# Designing a nanobody against a STAS domain protein

The target is a STAS domain-containing protein from Nocardiaceae.

Target sequence: MTVTPHNLDDEGTTRSKAMAESTVAVAATGAIFTSVSAGTDAVLVRVHGDIDMRSAPILRDYICGRVSVGVRLVLDLTNVGFFGIAGLTVFTALDETVESAGTTWCLVEGHAVHRLLEATSVVPSVRRFTTVDSAL

Starting nanobody, numbered sequentially along the chain: QVQLVESGGGLVQAGGSLRLSCAASGIIFRGGFDGWYRQAPGKERELVAGIEGIGGSTYYADSVKGRFTISRDNAKNTVYLQMNSLKPEDTAVYYCAAITEDGGLKMYWGQGTQVTVSS

A model of the two together, with the target as the first chain:
């Protein structure tokens, strides 16, 4: 099943066409991952559900497969209901992958991510935002 | 009954090395986030190094990258911090902490061990 490409508009308003690109939605242990192009310079990866010891490795592999030269990655975790300690491995894997590809990533955190970062005092290496609009 | 016991602190000359150990009882350093935090006089407690329990990914403060190494021995239920090339700025009380996900985030702290680096 192929979803429409990078001109995907969830609310039925679009401008164009394209289906933008092949976007893979991955259902894993209560989490769904989607990606969509944001213009020509960014990819937006969105996560719904929980990121725990079972889903974090799957997210890590998914998201690192979306890293491309010349394209920055925006990771949107605002719809994550639970973000466990295992989710921190996604950040380190992304750091390594973007360094190898010569690009960057940034984080849009939600309440669950914020809670964990405060508890651990881990400071991600990248800029953090509270809304997708501010990260694009 | 959870107990974290730090050891290995002391006085050391700048450029020297120390190894801190944190032995746990009542919990298992598995599936959590285990780390070393430090607090210098007049400063906030900060994360120095951490290790997450499943993947073994490690995290370091920028000020210690390349000089400090965190590791874990699951058989001994012990976390270590190897501190090399010590600087006077590393002087602080070092605390072991374990963060677990058992019905929610739970944090356990050791009593701390003093590290003093003289010039």
């Amino acid at each position: 099943m192929t979803v429409t490409p990078h001109n995907l508009d969830d609310e039925g308003t679009t401008r164009s066409k394209a289906m933008a690109e092949s976007t893979v939605a991955v259902a894993a242990t209560g989490a769904i991952f989607t990606s969509v192009s944001a213009g020509t310079d960014a990819v937006l990866v969105r996560v719904h559900g929980d990121i725990d010891m079972r889903s974090a490795p799957i997210l890590r592999d998914y998201i690192c497969g979306r890293v491309s030269v010349g394209v920055r990655l925006v990771l949107d975790l605002t719809n994550v209901g639970f973000f466990g300690i295992a989710g921190l491995t996604v950040f380190t894997a992304l750091d390594e992958t973007v360094e190898s590809a010569g690009t960057t990533w940034c984080l849009v955190e939600g309440h669950a991510v914020h809670r964990l970062l405060e508890a651990t005092s881990v400071v991600p290496s990248v800029r953090r935002f509270t809304t997708v609009d501010s990260a694009l | 009954q959870v107990q974290l016991v730090e050891s290995g602190g002391g006085l050391v000359q700048a450029g020297g090395s120390l190894r801190l150990s944190c032995a746990a009882s009542g919990i298992i350093f598995r599936g959590g986030f285990d780390g070393w935090y430090r607090q210098a006089p007049g400063k906030e407690r900060e994360l120095v190094a951490g290790i997450e329990g499943i993947g073994g990914s490690t995290y370091y403060a920028d000020s210690v990258k390349g000089r400090f190494t965190i590791s874990r021995d699951n058989a001994k239920n012990t976390v270590y911090l190897q501190m090399n090339s010590l600087k006077p700025e590393d002087t602080a009380v070092y605390y072991c902490a374990a963060i677990t996900e058992d019905g929610g985030l739970k944090m356990y702290w050791g009593q701390g061990t003093q590290v003093t680096v003289s010039s």

All structures and binding effects here come from computation rather than experiment.

## Round 1

Problem: The starting nanobody is the first template. What do the CDR2 substitutions E52N and G55S do to it?

Solution: They are expected to hurt greatly. In the template, Glu52 rests against target Thr89, while Gly55 has no lasting contact. The variant has no reliable binding pose, so contacts cannot show which change matters.

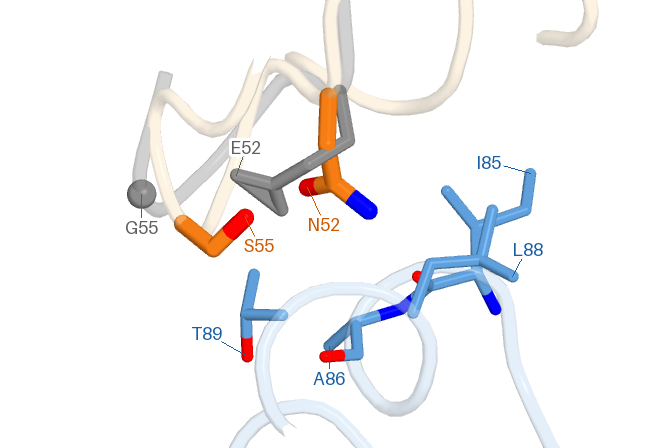
E52N and G55S overlaid on the template's pose, with old side chains gray, new ones orange, and target Ile85, Leu88 and Thr89 blue. Dashes in these pictures mark polar contacts in a single prediction; a bond that most other predictions lack is treated as absent in the text.

## Round 2

Problem: How does the binder fare with I54R in CDR2 and E101W in CDR3?

Solution: The pair is computed to be strongly unfavorable. Binder Ile54 lies against target Met53, and binder Glu101 nestles against target Gly84 and Ile85, hydrogen-bonding to the latter's backbone. The variant cannot be placed reliably. Tryptophan may crowd that backbone, or arginine may suit the nonpolar methionine poorly.

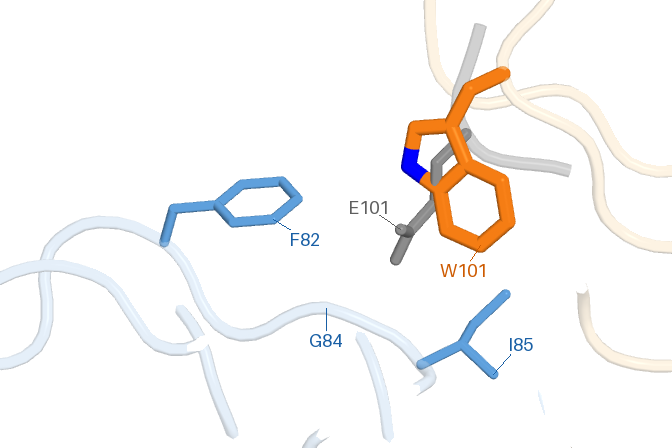
E101W on the template's pose, near target Phe82, Gly84 and Ile85.

## Round 3

Problem: What follows from S57W alone, in CDR2?

Solution: It is expected to hurt. Binder Ser57 only grazes target Thr89, and with tryptophan the pose becomes uncertain. A broad, rigid ring may fit badly beside this target helix.

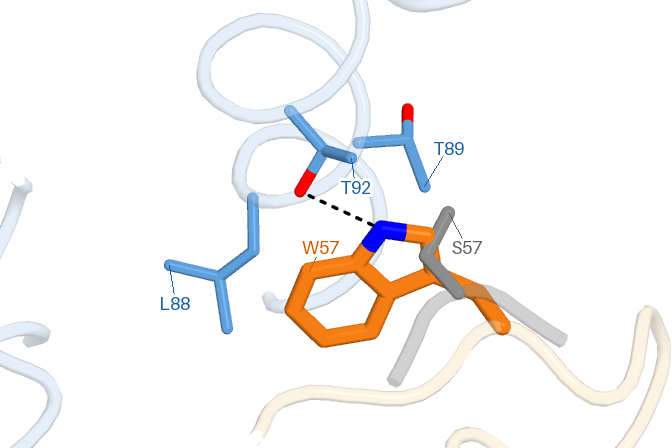
S57W beside target Leu88, Thr89 and Thr92.

## Round 4

Problem: What happens with G32Q in CDR1 and I54L in CDR2?

Solution: The computed effect is very unfavorable. Binder Gly32 brushes target Ile85, and binder Ile54 meets target Met53. No dependable pose emerges for the variant. Glutamine may need room that glycine does not, although leucine's different branching could also matter.

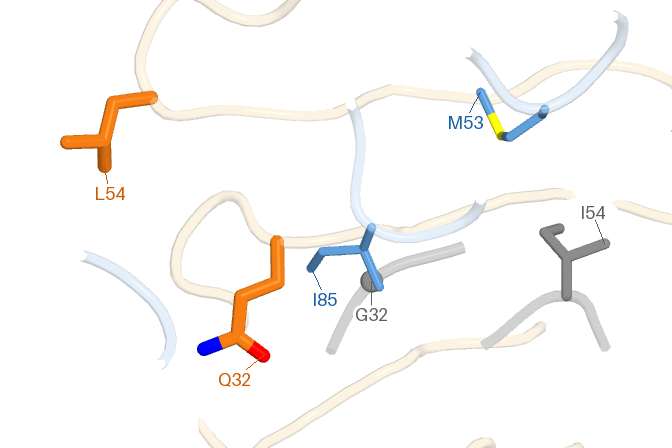
G32Q and I54L with target Met53 and Ile85.

## Round 5

Problem: How do F33L in CDR1 and I99L in CDR3 affect the design?

Solution: Together they are expected to hurt severely. Binder Phe33 spans target Ile85, Leu88, Thr120 and Val122, and binder Ile99 also touches that threonine. Both replacements are hydrophobic, yet the pose turns uncertain, suggesting that side-chain shape matters on this patch.

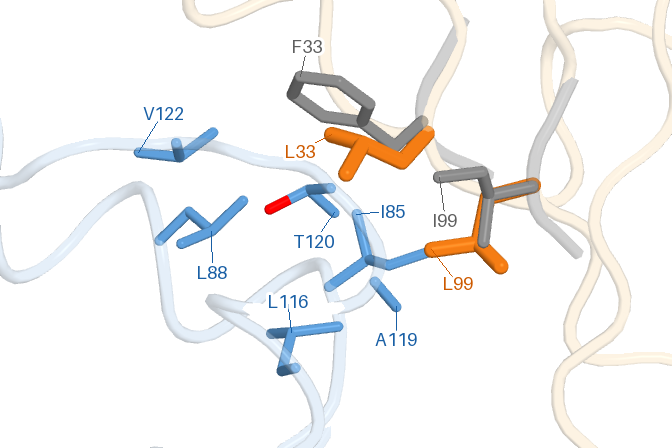
F33L and I99L on the template's pose, among target Ile85, Leu88, Thr120 and Val122.

## Round 6

Problem: What about F33Y with the CDR2 substitution Y59K?

Solution: This is computed to be highly unfavorable. Binder Tyr59 leans on target Leu88 and hydrogen-bonds to its backbone. The variant has no trustworthy pose. Losing that tyrosine may be costly, as may pushing a hydroxyl into the largely nonpolar patch under binder Phe33.

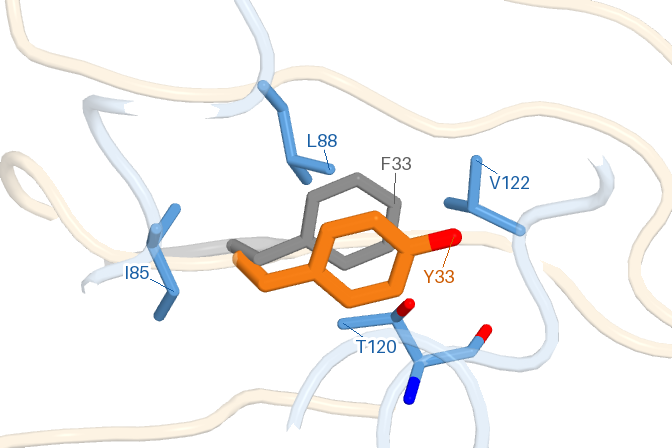
F33Y on the template's pose, facing target Ile85, Leu88, Thr120 and Val122.

## Round 7

Problem: What is the effect of Y59R with E101Y?

Solution: It is expected to hurt considerably. The original residues hydrogen-bond to the target backbone at Leu88 and Ile85, respectively, and their replacements yield no clear pose. Disturbing either bond could be responsible.

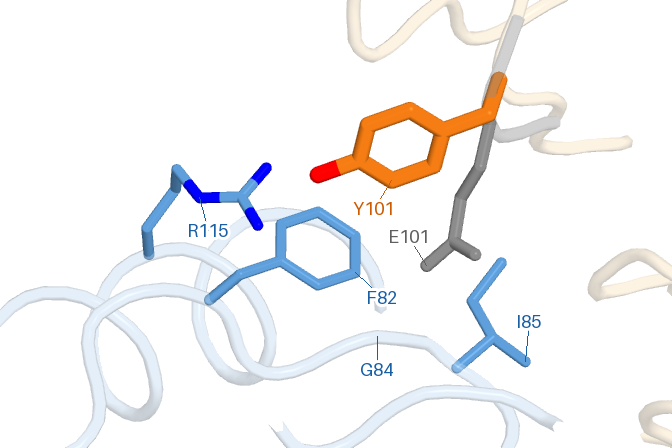
E101Y on the template's pose, near target Phe82, Gly84, Ile85 and Arg115.

## Round 8

Problem: How does G31L in CDR1 perform alongside E52D and E101D?

Solution: The trio is computed to be strongly unfavorable. Binder Gly31 has no stable contact, while the two glutamates reach target Thr89 and Ile85. Aspartate keeps their charge but is one carbon shorter. With no reliable new pose, the cause stays unresolved.

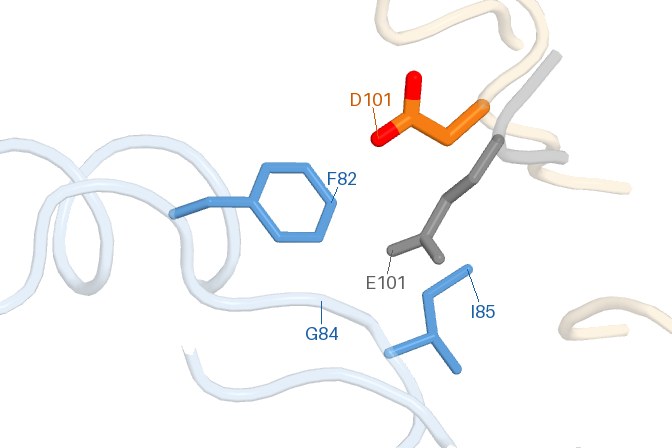
E101D on the template's pose, beside target Phe82, Gly84 and Ile85.

## Round 9

Problem: What comes of G55S, E101D and the CDR3 substitution M107K?

Solution: They are expected to help, and this variant replaces the starting design as the template. Binder Ser55 now grazes target Thr89. Binder Asp101 gives up target Gly84 but keeps the packing and backbone hydrogen bond at Ile85. Binder Lys107 lies against target Ala119, as methionine did, and adds a hydrogen bond to its backbone.

Target Ile85 begins a helix, where free backbone NH groups welcome an acceptor, and Ala119 lies near a helix end, where carbonyls welcome a donor. The lysine's new bond plausibly contributes, though no substitution is isolated here.

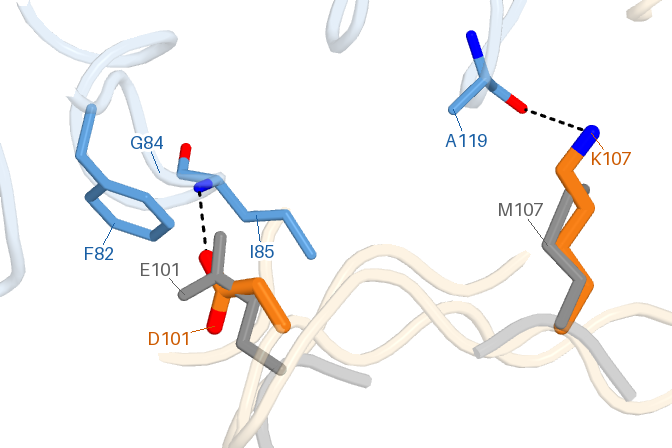
E101D and M107K with target Phe82, Gly84, Ile85 and Ala119.

## Round 10

Problem: How does this template respond to G32M and D101M?

Solution: The pair is expected to hurt badly. Binder Gly32 skims target Ile85, and binder Asp101 bonds to its backbone. The variant's pose is uncertain. Methionine is probably a poor stand-in for that hydrogen-bond acceptor, and may also crowd the glycine's site.

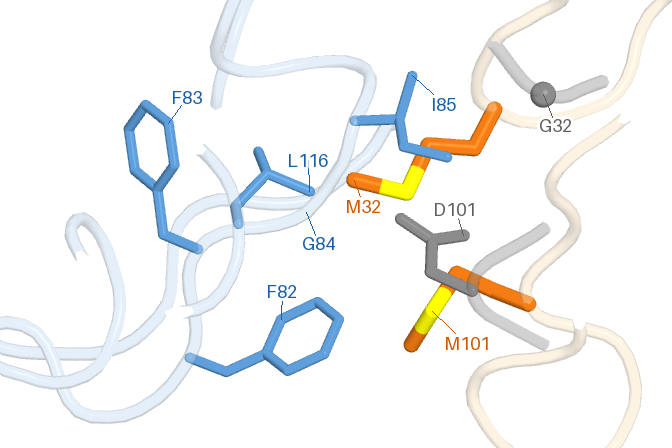
D101M and G32M on the template's pose, near target Phe82, Gly84 and Ile85.

## Round 11

Problem: What do D101Y and L105Y, both in CDR3, bring?

Solution: They are computed to be very unfavorable. Binder Leu105 sits against target Arg115 and Leu116, while binder Asp101 holds the target backbone at Ile85. No convincing pose remains, perhaps because one or both rings are too bulky.

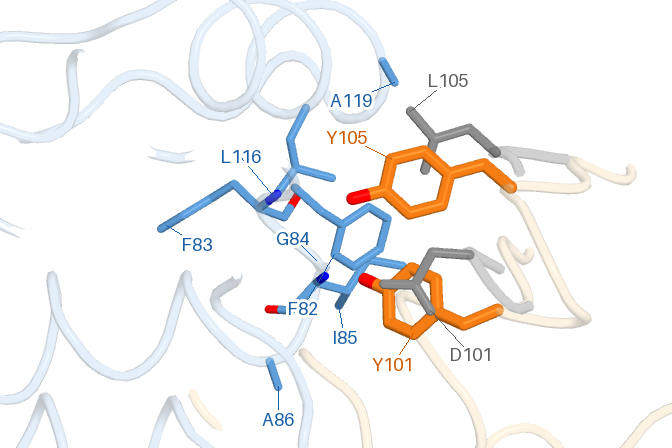
L105Y and D101Y on the template's pose, near target Phe82, Ile85, Leu116 and Ala119.

## Round 12

Problem: What if CDR2 takes I54L, S55D and S57G?

Solution: The set is expected to hurt greatly. Binder Ile54 contacts target Met53, both binder serines lightly touch target Thr89, and binder Ser57 also brushes target Thr92. Shape, charge and flexibility all change, and without a dependable pose the contacts offer no explanation.

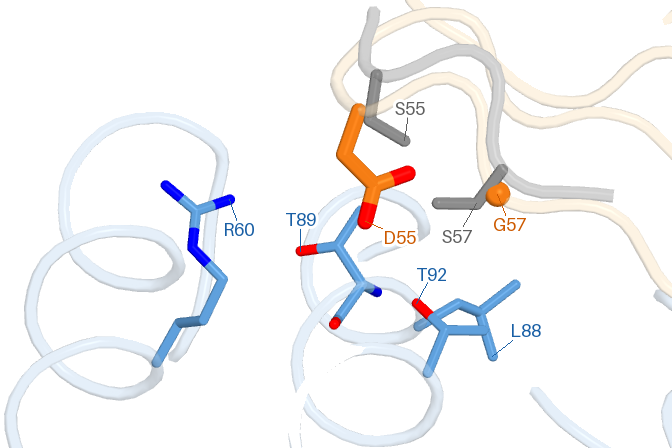
S57G and S55D on the template's pose, with target Arg60, Thr89 and Thr92.

## Round 13

Problem: What does K107W do by itself?

Solution: It is computed to be sharply unfavorable. Binder Lys107 both touches target Ala119 and hydrogen-bonds to its backbone, whereas tryptophan gives no reliable pose. Since methionine is also accommodated here, the site seems to prefer a slender, flexible chain.

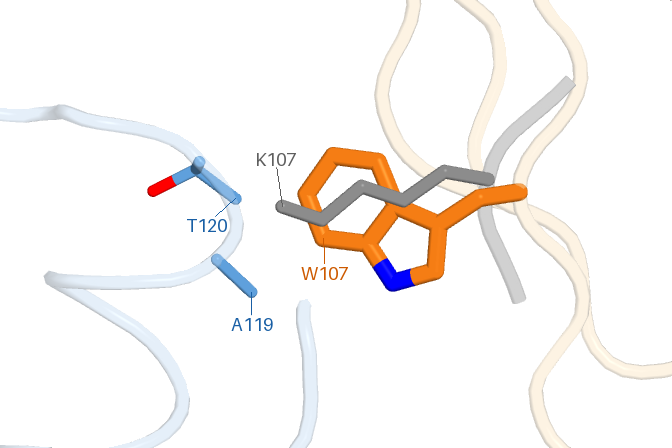
K107W on the template's pose, beside target Ala119 and Thr120.

## Round 14

Problem: How do E52Q, I99N and K107L fare together?

Solution: They are expected to hurt severely. In this template, Glu52 meets target Ile85 and Thr89, Ile99 meets target Thr120, and Lys107 bonds to target Ala119. The variant cannot be positioned with confidence. Leucine's side chain cannot hydrogen-bond and asparagine offers less nonpolar surface, but any of the three could be at fault.

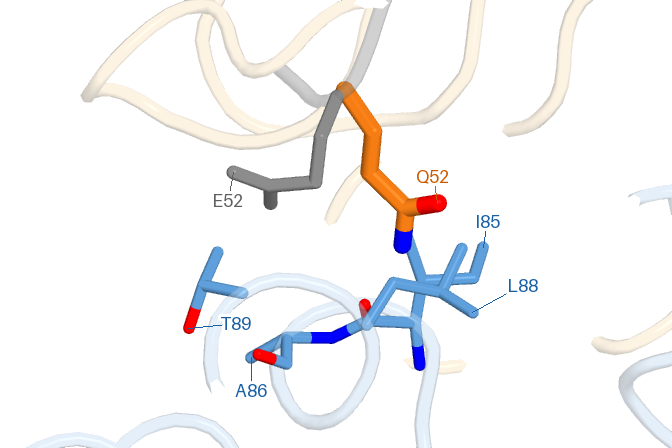
E52Q on the template's pose, near target Ile85, Ala86 and Thr89.

## Round 15

Problem: What does E52N do by itself?

Solution: It is computed to be favorable and enters the template. Where binder Glu52 rested on target Ile85 and Thr89, Asn52 hydrogen-bonds to the Ile85 backbone. Binder Ile54 gains contact with target Ile85 and Ala86, while binder Tyr59 loses its bond to target Leu88.

The unfavorable variant of round 1 also carries Asn52 and Ser55, and differs only in lacking E101D and M107K. The short amide therefore appears to suit this helix only with one or both of those CDR3 changes.

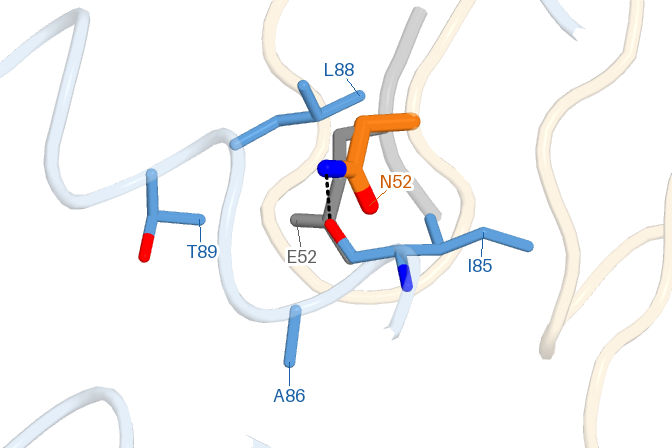
E52N with target Ile85, Ala86, Leu88 and Thr89.

## Round 16

Problem: What results from D34N in CDR1 and S57K in CDR2?

Solution: The pair is expected to help, and both are kept. Binder position 34 has no persistent target contact before or after. Binder Lys57 grazes target Thr92, where the template's serine has no stable partner.

Binder Lys107 picks up packing against target Ala119, as seen in round 9. Binder Phe33, Tyr37 and Leu47 lose packing with target Leu88, Thr120 and Val122, respectively. These shifts do not clearly explain the gain.

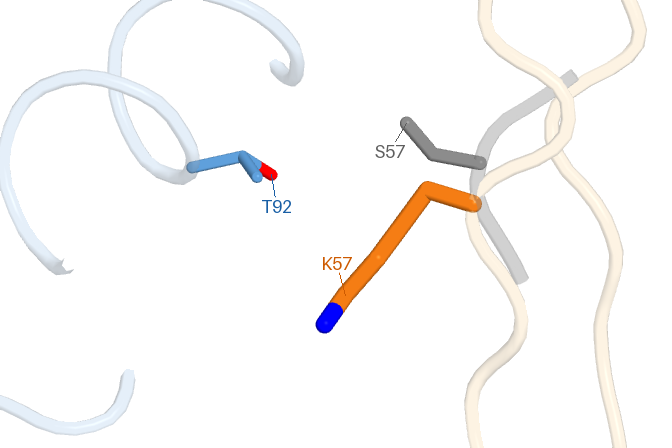
S57K beside target Thr92.

## What the predictions favor

The best design overall comes from round 16. It carries D34N, E52N, G55S, S57K, E101D and M107K, and is computed to be far more favorable than the start, with a confidently modelled interface.

Final sequence: QVQLVESGGGLVQAGGSLRLSCAASGIIFRGGFNGWYRQAPGKERELVAGINGISGKTYYADSVKGRFTISRDNAKNTVYLQMNSLKPEDTAVYYCAAITDDGGLKKYWGQGTQVTVSS

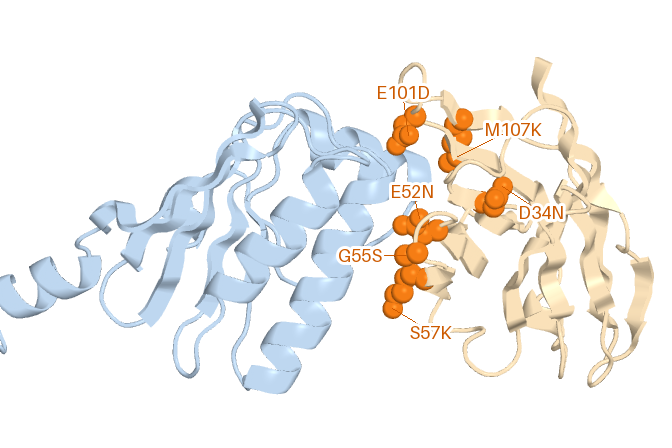
The whole final complex, with the target pale blue, the binder pale orange and side chains that differ from the start as orange spheres.

The predictions favor a binder that hydrogen-bonds to the target's backbone at helix ends. Short polar side chains, binder Asn52 and Asp101, engage target Ile85. The long, flexible binder Lys107 reaches target Ala119, and framework Tyr37 bonds to target Thr120.

Around these bonds, they favor well-fitted hydrophobic side chains. Binder Phe33 covers target Ile85, Thr120 and Val122; binder Ile54 covers target Met53, Ile85 and Ala86; and binder Leu105 covers target Arg115, Leu116 and Ala119. Binder Leu47 and Tyr59 add contacts with target Ser121 and Val122, respectively.

The clearest thing to avoid is tryptophan at binder position 57 or 107. Bulky nonacidic residues at 101 and replacements of Phe33 or Ile54 also look unfavorable, though they are tried only in combinations. As E52N shows, a substitution's predicted value can reverse when the rest of the binder changes.